Interviewer: The target is acylphosphatase, with this sequence: MNQTKPVKKHVYISGRVQGVGFRSFLKSNAARIGINGWVKNLPDGRVEAVFAGEKEKVARILQLAKEGPAWARVDNIEEEDQPYKNDYNGFKIKF

The starting antibody Fv, numbered sequentially along each chain, is: VH: EVQLVQSGAEVKKPGSSVKVSCKASGYTFSDGELSWVRQAPGQGLEWMGVIILSKGLTNYAQKFQGRVTITADESTSTAYMELSSLRSEDTAVYYCARPDWSIGTALDYWGQGTLVTVSS VL: NFMLTQPHSVSESPGKTVTISCTRSSGSIDFTFVQWYQQRPGSAPTTVIYEDNKRHSGVPDRFSGSIDSSSNSASLTISGLKTEDEADYYCQSSDESIIGQVFGGGTKLTVL

In silico complex, binder last:
């Protein structure tokens, strides 16, 4: 019996993505799906996030991030794989 | 220059419907979004709903659910707001408004307003 | 769903400073931007502050916006009041849980 190996994705989300409820949108969906990690606004106008969990669940939150909340316009998502370390308890908004 | 030009004032009877148009120019209509906001005489601004053309989405304030329909015709760059089952308290100036993409979600461009008077 | 509560009216003398508050009833004010609009009688609103604290083009620097996370509120501050500042002022923010926008009830500014 094989379990899917957990993955960790570090992302930078570009576009009209700040001040549109993006962080709250990701927190709510991460909690519902069962994703650990965090999200924050960057001074340059991007949103930075880490999604850690089962591969299929991380793929789901990434698809939701690509859509964004209604007022968002997502122009690009830069993704980077990172080593999974079980570093996170829940999904948090960082400031 | 972004412009939003609305249809003219209307007088309606209670129980009828009104459809206000908002013709847009000066930007790519299919990339934009357009909100409808009303203001009853002497009262504050009240958001009614939005059409987000790039996402194929509409959403309405709870107060107007079931009575408001927002549509758009991309070939004429025109949005429409239809409000049904009109009551006297629906007497208001109705605005279409949209953000400037470079300034986020602030409603920077407003139509001139359309007065809808509902009286028997 | 949330409400934005503003004082109904404020007044102050020319040359003085006024602050108009905008308190959010539920959910955090920090998660979506607050905008401020000015409206004179017979006209559509115009943007004075966007993205919490940024002045719209052509708005004098005596207008400023701020956020107080601890009171879950936003403020519009107008210093050096002039008679032309007499208008209605509305705050506005987005609902982070659904597709929606919320206006505050509006504040009538009188410059005595």
């Amino acid at each position: 019996m094989n379990q899917t190996k957990p993955v960790k994705k570090h992302v930078y989300i570009s576009g009209r993505v700040q001040g549109v409820g993006f962080r709250s949108f990701l927190k709510s969906n991460a909690a519902r799906i069962g994703i650990n990690g965090w999200v924050k606004n960057l001074p340059d106008g991007r949103v930075e996030a880490v999604f850690a969990g089962e591969k299929e669940k991380v793929a789901r939150i990434l698809q939701l991030a690509k859509e964004g909340p209604a007022w968002a316009r997502v122009d690009n998502i830069e993704e980077e794989d990172q080593p999974y370390k079980n570093d996170y308890n829940g999904f948090k908004i960082k400031f | 220059e972004v412009q939003l030009v609305q249809s003219g004032a209307e007088v309606k009877k209670p129980g009828s419907s009104v459809k206000v148009s908002c013709k847009a120019s000066g930007y790519t209509f299919s990339d934009g979004e357009l909100s409808w906001v009303r203001q009853a005489p002497g009262q504050g601004l009240e958001w009614m709903g939005v059409i987000i053309l790039s996402k194929g989405l509409t959403n309405y304030a709870q107060k107007f659910q079931g009575r408001v329909t927002i549509t758009a015709d991309e070939s004429t760059s025109t949005a429409y707001m239809e409000l049904s089952s009109l009551r006297s308290e629906d007497t208001a100036v109705y605005y279409c408004a949209r953000p400037d993409w470079s300034i986020g979600t602030a409603l920077d461009y407003w139509g001139q307003g359309t007065l809808v008077t509902v009286s028997s | 769903n949330f409400m934005l509560t503003q004082p109904h009216s404020v007044s102050e003398s020319p040359g003085k400073t006024v602050t108009i508050s905008c308190t959010r009833s539920s959910g955090s004010i920090d998660f979506t931007f607050v905008q401020w609009y000015q409206q004179r009688p017979g006209s559509a609103p115009t943007t004075v502050i966007y993205e919490d604290n940024k002045r719209h083009s052509g708005v004098p620097d005596r207008f400023s916006g701020s956020i107080d996370s601890s009171s879950n509120s936003a403020s519009l501050t107008i210093s050096g009041l002039k008679t032309e500042d007499e208008a209605d002022y509305y705050c506005q923010s987005s609902d982070e849980s659904i597709i929606g926008q919320v206006f505050g009830g509006g504040t009538k500014l009188t410059v005595l």

Every structure and outcome here is a prediction, and none comes from a measurement.

In the first trial, does heavy-chain W101Y reduce affinity for the target?

Designer: Yes, predicted affinity decreases. This CDR-H3 replacement keeps an aromatic ring but trades the broad indole for a smaller phenol. Neither version has a reliable placement on the target, so I cannot name a lost contact. The starting sequence remains the working design.

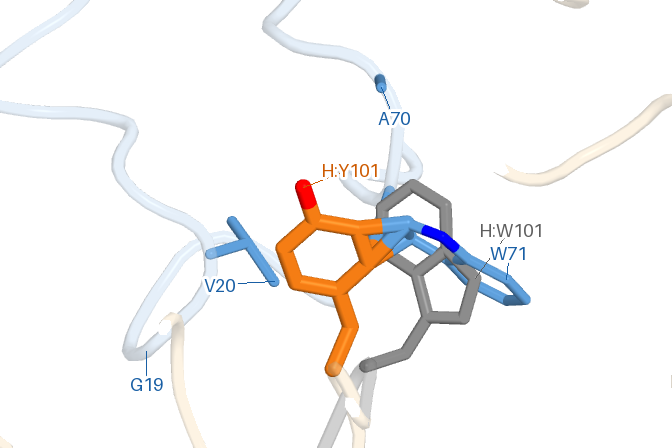
Heavy-chain W101Y near target G19, V20, A70 and W71, with the old side chain gray, the new one orange and target residues blue. Only one of the repeated predictions is pictured each time, with dashes for its possible hydrogen bonds; the description keeps to bonds found in a majority of the models.

Interviewer: Which way does light-chain F31P shift affinity?

Designer: Downward, by the prediction. Proline removes an aromatic side chain from CDR-L1 and restricts the backbone. Either could matter, but the binding geometry is too uncertain to say. F31 stays.

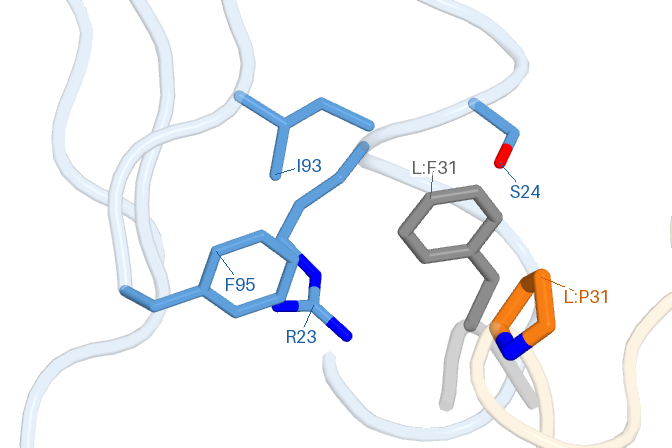
Light-chain F31P with target R23, S24, I93 and F95.

Interviewer: Does light-chain F33N improve, impair or maintain binding?

Designer: It is predicted to impair it. A small polar amide takes the place of a hydrophobic ring in CDR-L1. Losing nonpolar surface is a possible cause, though there is no dependable complex to check that against.

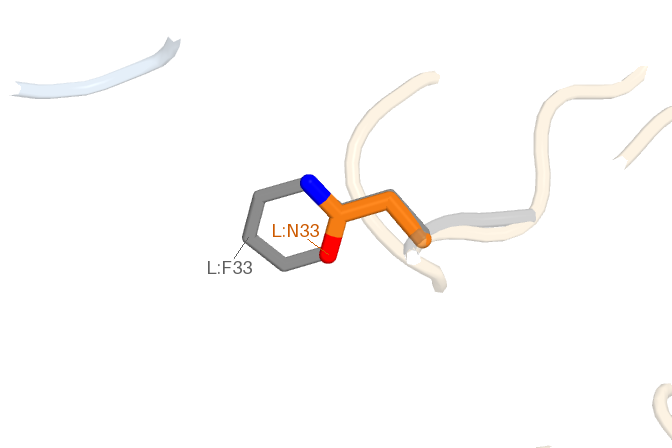
Light-chain F33N, with no target residue near enough to be drawn.

Interviewer: Would light-chain S94K make a stronger or weaker binder?

Designer: Weaker, as modelled. It puts a long, positively charged side chain where CDR-L3 has a small hydroxyl. How either version meets the target is unresolved, and the working design keeps serine.

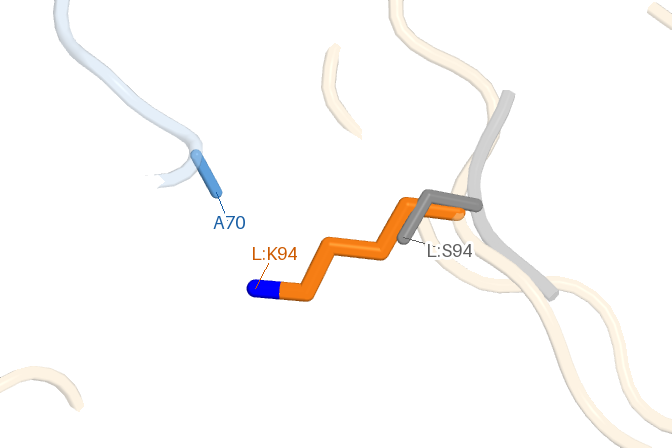
Light-chain S94K with target A70.

Interviewer: Suppose the working design acquires heavy-chain E33I and W101P together. Where does binding move?

Designer: Down, the prediction says. CDR-H1 loses a negative charge while CDR-H3 exchanges its indole for a rigid proline. With no trustworthy contacts, this trial alone cannot divide the effect between them.

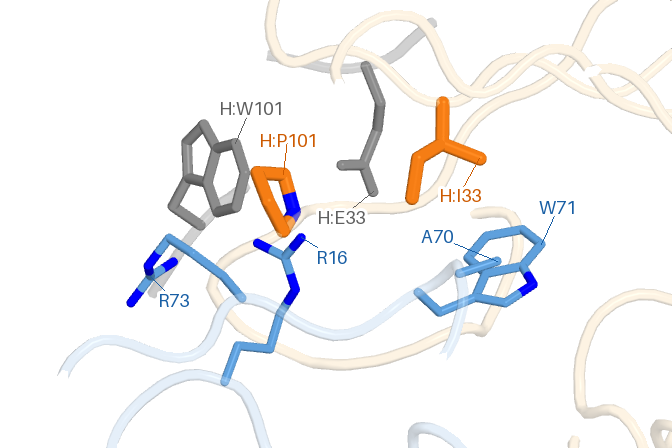
Heavy-chain E33I and W101P with target R16, A70, W71 and R73.

Interviewer: Does heavy-chain W101P reduce affinity on its own?

Designer: Yes, computed affinity falls. Both tyrosine and proline fare worse than tryptophan here, which suggests that the large indole is useful, although its partners cannot be identified from these structures.

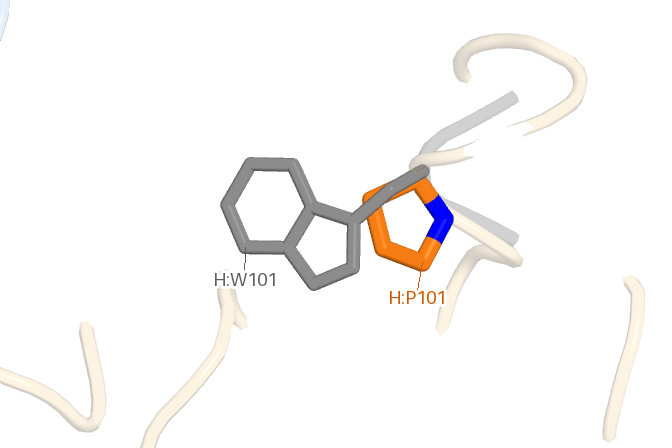
Heavy-chain W101P, with no target residue close enough to show.

Interviewer: What direction do you predict for heavy-chain G104Y?

Designer: Downward; affinity is expected to drop. Glycine takes little room and permits backbone turns that other residues resist. CDR-H3 may need one of those properties, but that is an inference from chemistry alone.

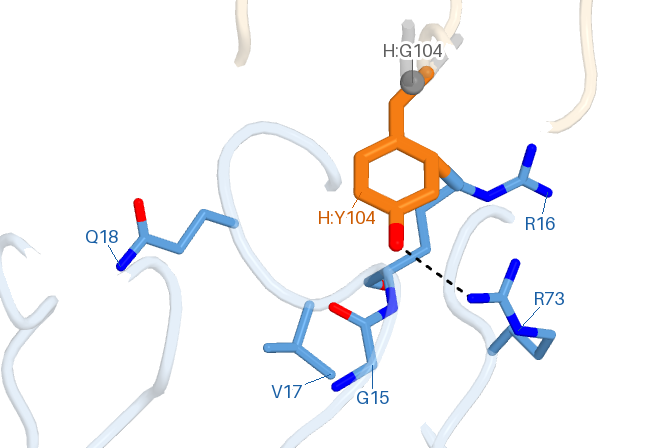
Heavy-chain G104Y with target G15, R16, V17, Q18 and R73.

Interviewer: Do heavy-chain E33D and light-chain T32S together improve, impair or maintain binding?

Designer: They impair predicted binding. Both are conservative: the CDR-H1 acid becomes shorter, and the CDR-L1 residue loses a methyl group but keeps its hydroxyl. The docking remains uncertain, and neither replacement can be singled out.

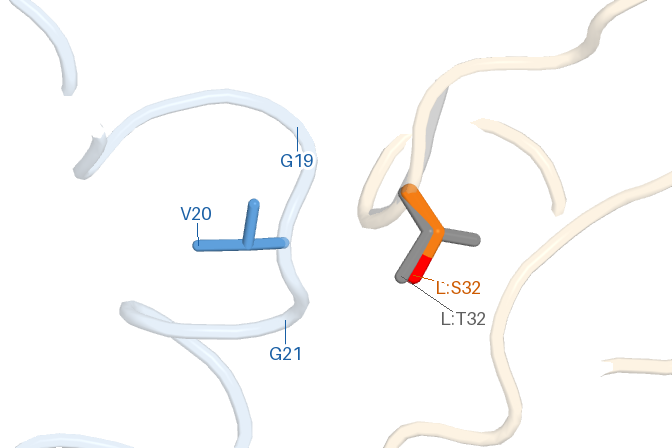
Light-chain T32S with target G19, V20 and G21.

Interviewer: With heavy-chain E33R, would you call the binder stronger or weaker?

Designer: Weaker, in the prediction. Arginine reverses the charge at this CDR-H1 position and lengthens the side chain. No settled interface is available to show whether charge or size is responsible.

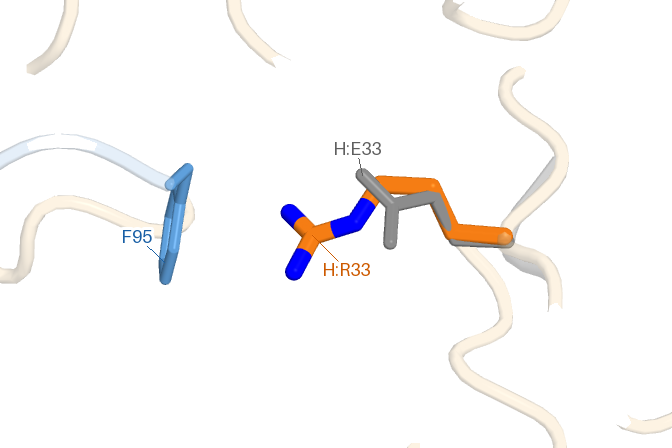
Heavy-chain E33R with target F95.

Interviewer: If the working design takes heavy-chain E33I and light-chain F31L, which way does binding go?

Designer: Downward, as computed. An acid in CDR-H1 and an aromatic ring in CDR-L1 both become branched aliphatic side chains. The contacts are too doubtful to explain the drop, and neither replacement is kept.

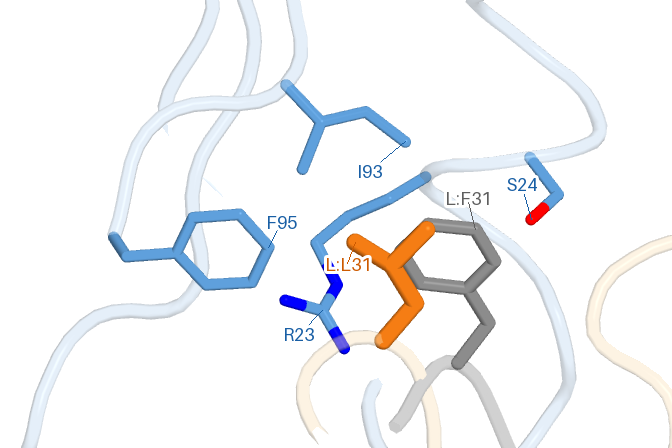
Light-chain F31L with target R23, S24, I93 and F95.

Interviewer: Does light-chain T32N lower affinity?

Designer: Yes, it is predicted to. Asparagine is still polar but lacks threonine's methyl group and its branching next to the backbone. The binder has no convincing orientation before or after, so the cause is open. The working design is still the starting sequence.

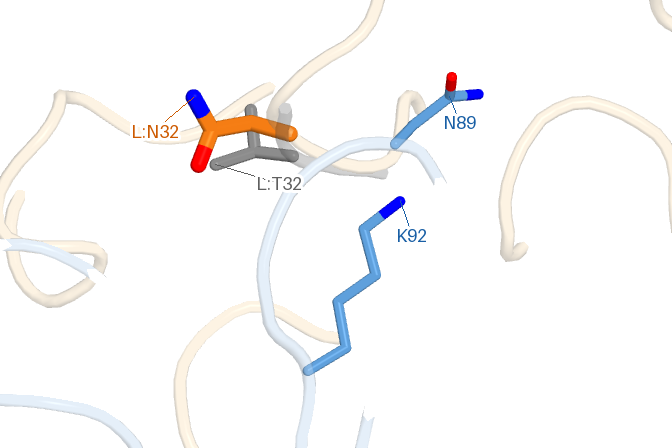
Light-chain T32N with target N89 and K92.

Interviewer: In which direction does light-chain S94I shift affinity?

Designer: Upward, and the predicted gain is large. The antibody now adopts a well-defined position, with I94 in CDR-L3 resting against target W71. Isoleucine offers that indole a nonpolar surface that serine lacks. Since lysine at the same position fares worse than serine, the benefit probably comes from compact hydrophobic bulk, and not simply from a longer side chain. S94I enters the working design.

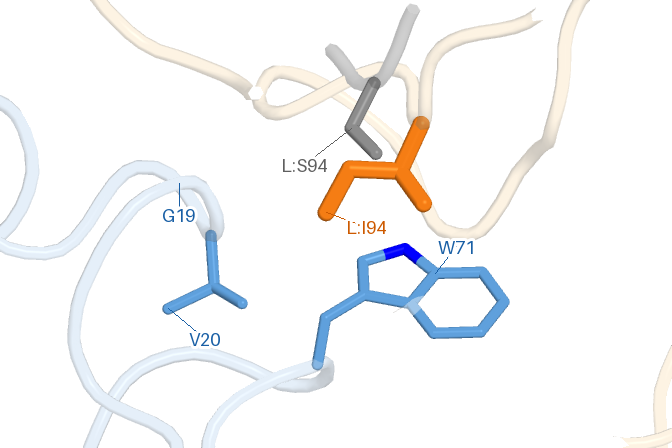
Light-chain S94I with target G19, V20 and W71.

Interviewer: Would you expect heavy-chain E33P to improve, impair or maintain binding?

Designer: It is expected to improve it. In CDR-H1, E33 forms a salt bridge with target R16 and lies against target W71. Proline gives up the salt bridge and keeps the W71 contact.

Other contacts shift too. Heavy-chain W101 loses its packing and backbone hydrogen bond with target R73, and instead meets target W71 and bonds through its backbone to target R16. Light-chain T32 gains contact with target V20, while heavy-chain K55 loses a hydrogen bond to the backbone of target E67. My inference is that a more nonpolar enclosure for W71 outweighs the lost charge pair. E33P is carried forward.

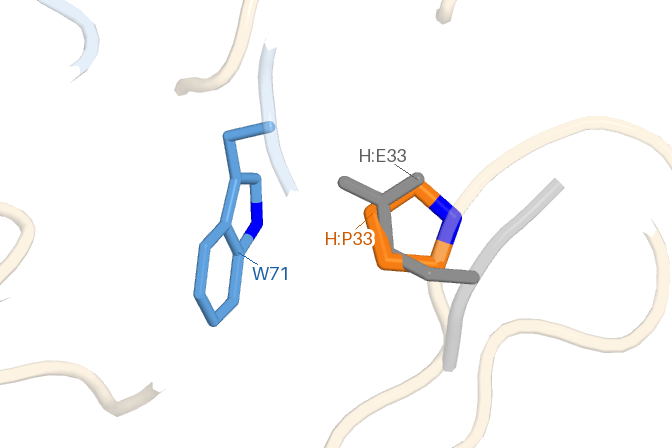
Heavy-chain E33P with target W71.

Interviewer: Do heavy-chain I52L and light-chain F33R together give a stronger or weaker binder?

Designer: Far weaker, by the prediction. In CDR-H2, leucine touches target A70 just as isoleucine does. In CDR-L1, arginine retains phenylalanine's contacts with target Q18 and G19, including the hydrogen bond between its backbone and that of G19. Light-chain E96 loses a hydrogen bond to the backbone of target A70, and heavy-chain K55 regains its bond to target E67.

These modest changes do not explain so large a drop. Asparagine at light-chain 33 also fares poorly, hinting that the ring matters, but I52L may share the blame. Both replacements are set aside.

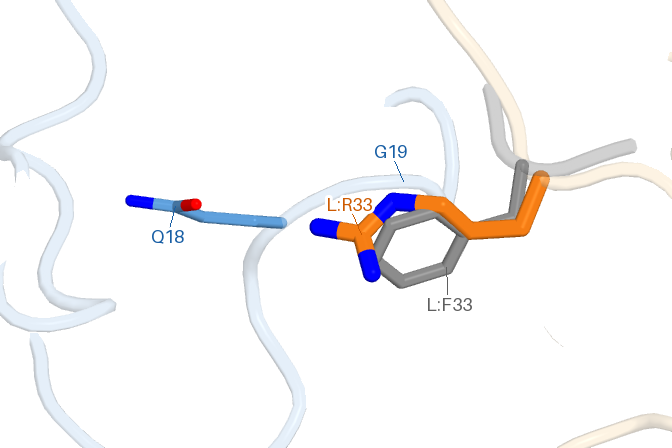
Light-chain F33R with target Q18 and G19.

Interviewer: Suppose the working design acquires light-chain T32H. Which way does binding move?

Designer: Sharply downward, as modelled. Threonine sits against target G19 and V20, whereas histidine sits against V20 and G21. New contacts appear elsewhere: heavy-chain K55 bonds to the backbone of target E67, light-chain F31 meets target R23, and light-chain I94 meets target V20. Those additions do not account for a loss. Perhaps threonine fits this glycine-rich target loop in a way that neither histidine nor asparagine can. T32 stays.

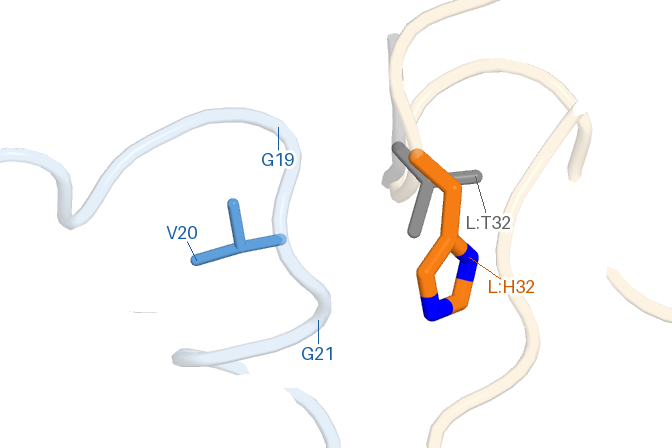
Light-chain T32H with target G19, V20 and G21.

Interviewer: Do light-chain F31D and Q101L together reduce affinity?

Designer: No, predicted affinity increases. In CDR-L1, F31 lies against target I93 and F95, while aspartate instead forms a hydrogen bond with target S24. In CDR-L3, both glutamine and leucine contact target W71, but leucine presents a wholly nonpolar side chain. Heavy-chain K55 also bonds to the backbone of target E67, and light-chain I94 reaches target V20.

A polar partner for the serine and a hydrophobic partner for the tryptophan both make chemical sense, but neither replacement is tried alone, so the credit belongs to the pair. Both join the working design.

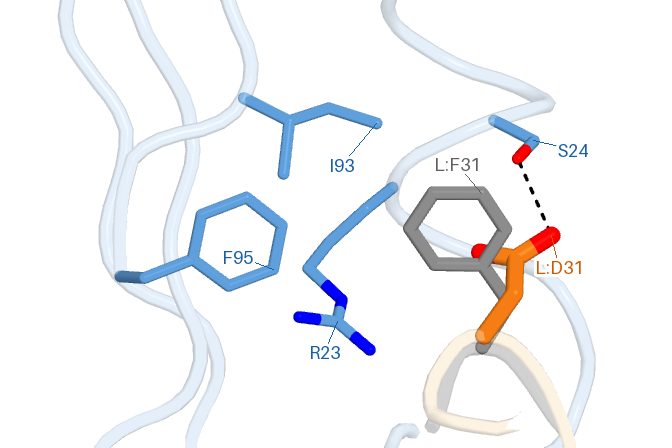
Light-chain F31D with target R23, S24, I93 and F95.

Interviewer: What shift in affinity do you predict for light-chain I94Y?

Designer: A downward one in the computed affinity. Tyrosine keeps isoleucine's contacts with target V20 and W71, and light-chain D31 gains a backbone-to-backbone hydrogen bond with target G21. However, heavy-chain K55 loses its bonds to the backbone of target P69 and A70. The larger ring may alter how the antibody sits on that loop. The working design keeps isoleucine.

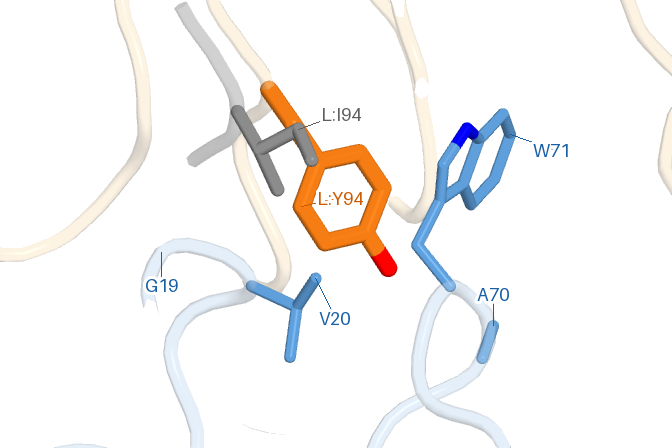
Light-chain I94Y with target G19, V20, A70 and W71.

Interviewer: Do light-chain D30T and I94W together improve, impair or maintain binding?

Designer: They are predicted to impair it. Position 30 in CDR-L1 bonds to target R23 through its backbone, so threonine preserves that bond, though it removes a negative charge near the arginine. Tryptophan at 94 contacts target A70 and W71, where isoleucine contacts V20 and W71. Heavy-chain I52 gains contact with target W71, and light-chain D31 gains the backbone bond to target G21. Excess bulk at 94 would fit the tyrosine result, but the lost charge could also contribute. Neither replacement is kept.

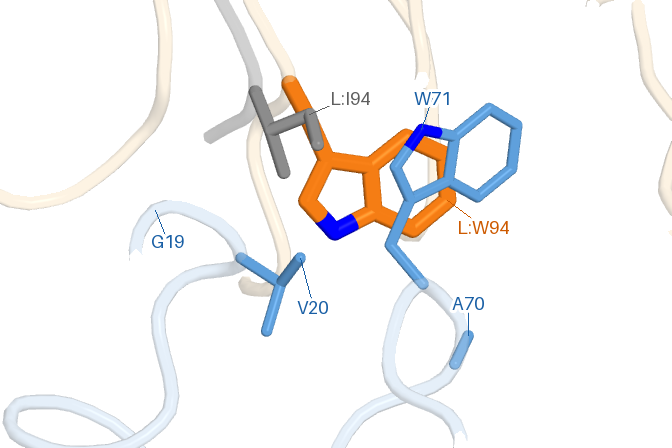
Light-chain I94W with target G19, V20, A70 and W71.

Interviewer: Which design ranks highest overall?

Designer: The one carrying heavy-chain E33P and light-chain F31D, S94I and Q101L. It is predicted to bind far better than the starting sequence, and its interface is modelled with confidence.

Its sequence is: VH: EVQLVQSGAEVKKPGSSVKVSCKASGYTFSDGPLSWVRQAPGQGLEWMGVIILSKGLTNYAQKFQGRVTITADESTSTAYMELSSLRSEDTAVYYCARPDWSIGTALDYWGQGTLVTVSS VL: NFMLTQPHSVSESPGKTVTISCTRSSGSIDDTFVQWYQQRPGSAPTTVIYEDNKRHSGVPDRFSGSIDSSSNSASLTISGLKTEDEADYYCQSIDESIIGLVFGGGTKLTVL

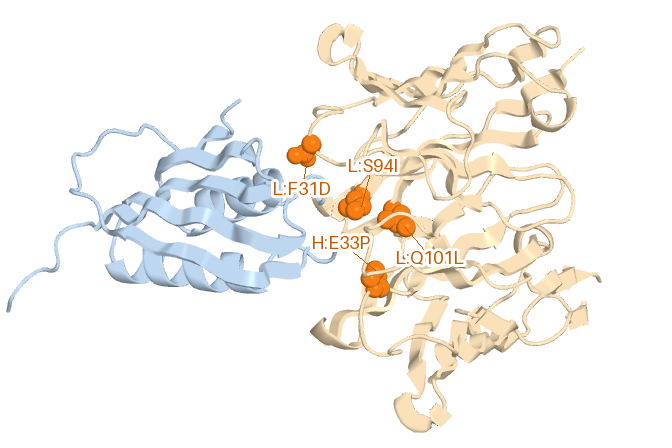
The whole final complex, with the target pale blue, the binder pale orange and the side chains that differ from the start as orange spheres.

Interviewer: What does this target want from a binder?

Designer: The predictions favor a largely nonpolar enclosure around target W71, built from heavy-chain P33, V50, W101 and T105 and light-chain I94 and L101. The clearest preference is at light-chain 94, where branched, medium-sized isoleucine does best. At heavy-chain 33, proline is preferred to glutamate even at the cost of a salt bridge.

Around that center, they favor partners for the target's exposed backbone. Heavy-chain K55 donates hydrogen bonds to the backbone of target E67, P69, A70 and A72, while heavy-chain I52 covers target A70 and light-chain E96 lies against target P69. On the neighboring target loop, from Q18 to V20, they favor light-chain T32 and the aromatic F33. Polar links complete the site, joining light-chain D31 to target S24, the light-chain D30 backbone to target R23, and the heavy-chain W101 backbone to target R16.

The predictions disfavor lysine or a large aromatic at light-chain 94, histidine or asparagine at light-chain 32, and polar or charged replacements at light-chain 33. They also favor leaving heavy-chain W101 and G104 alone, though that evidence comes from designs with uncertain geometry. Several lower-ranked variants gain contacts, so a close fit around target W71 and its neighboring loop appears to matter more than touching additional residues.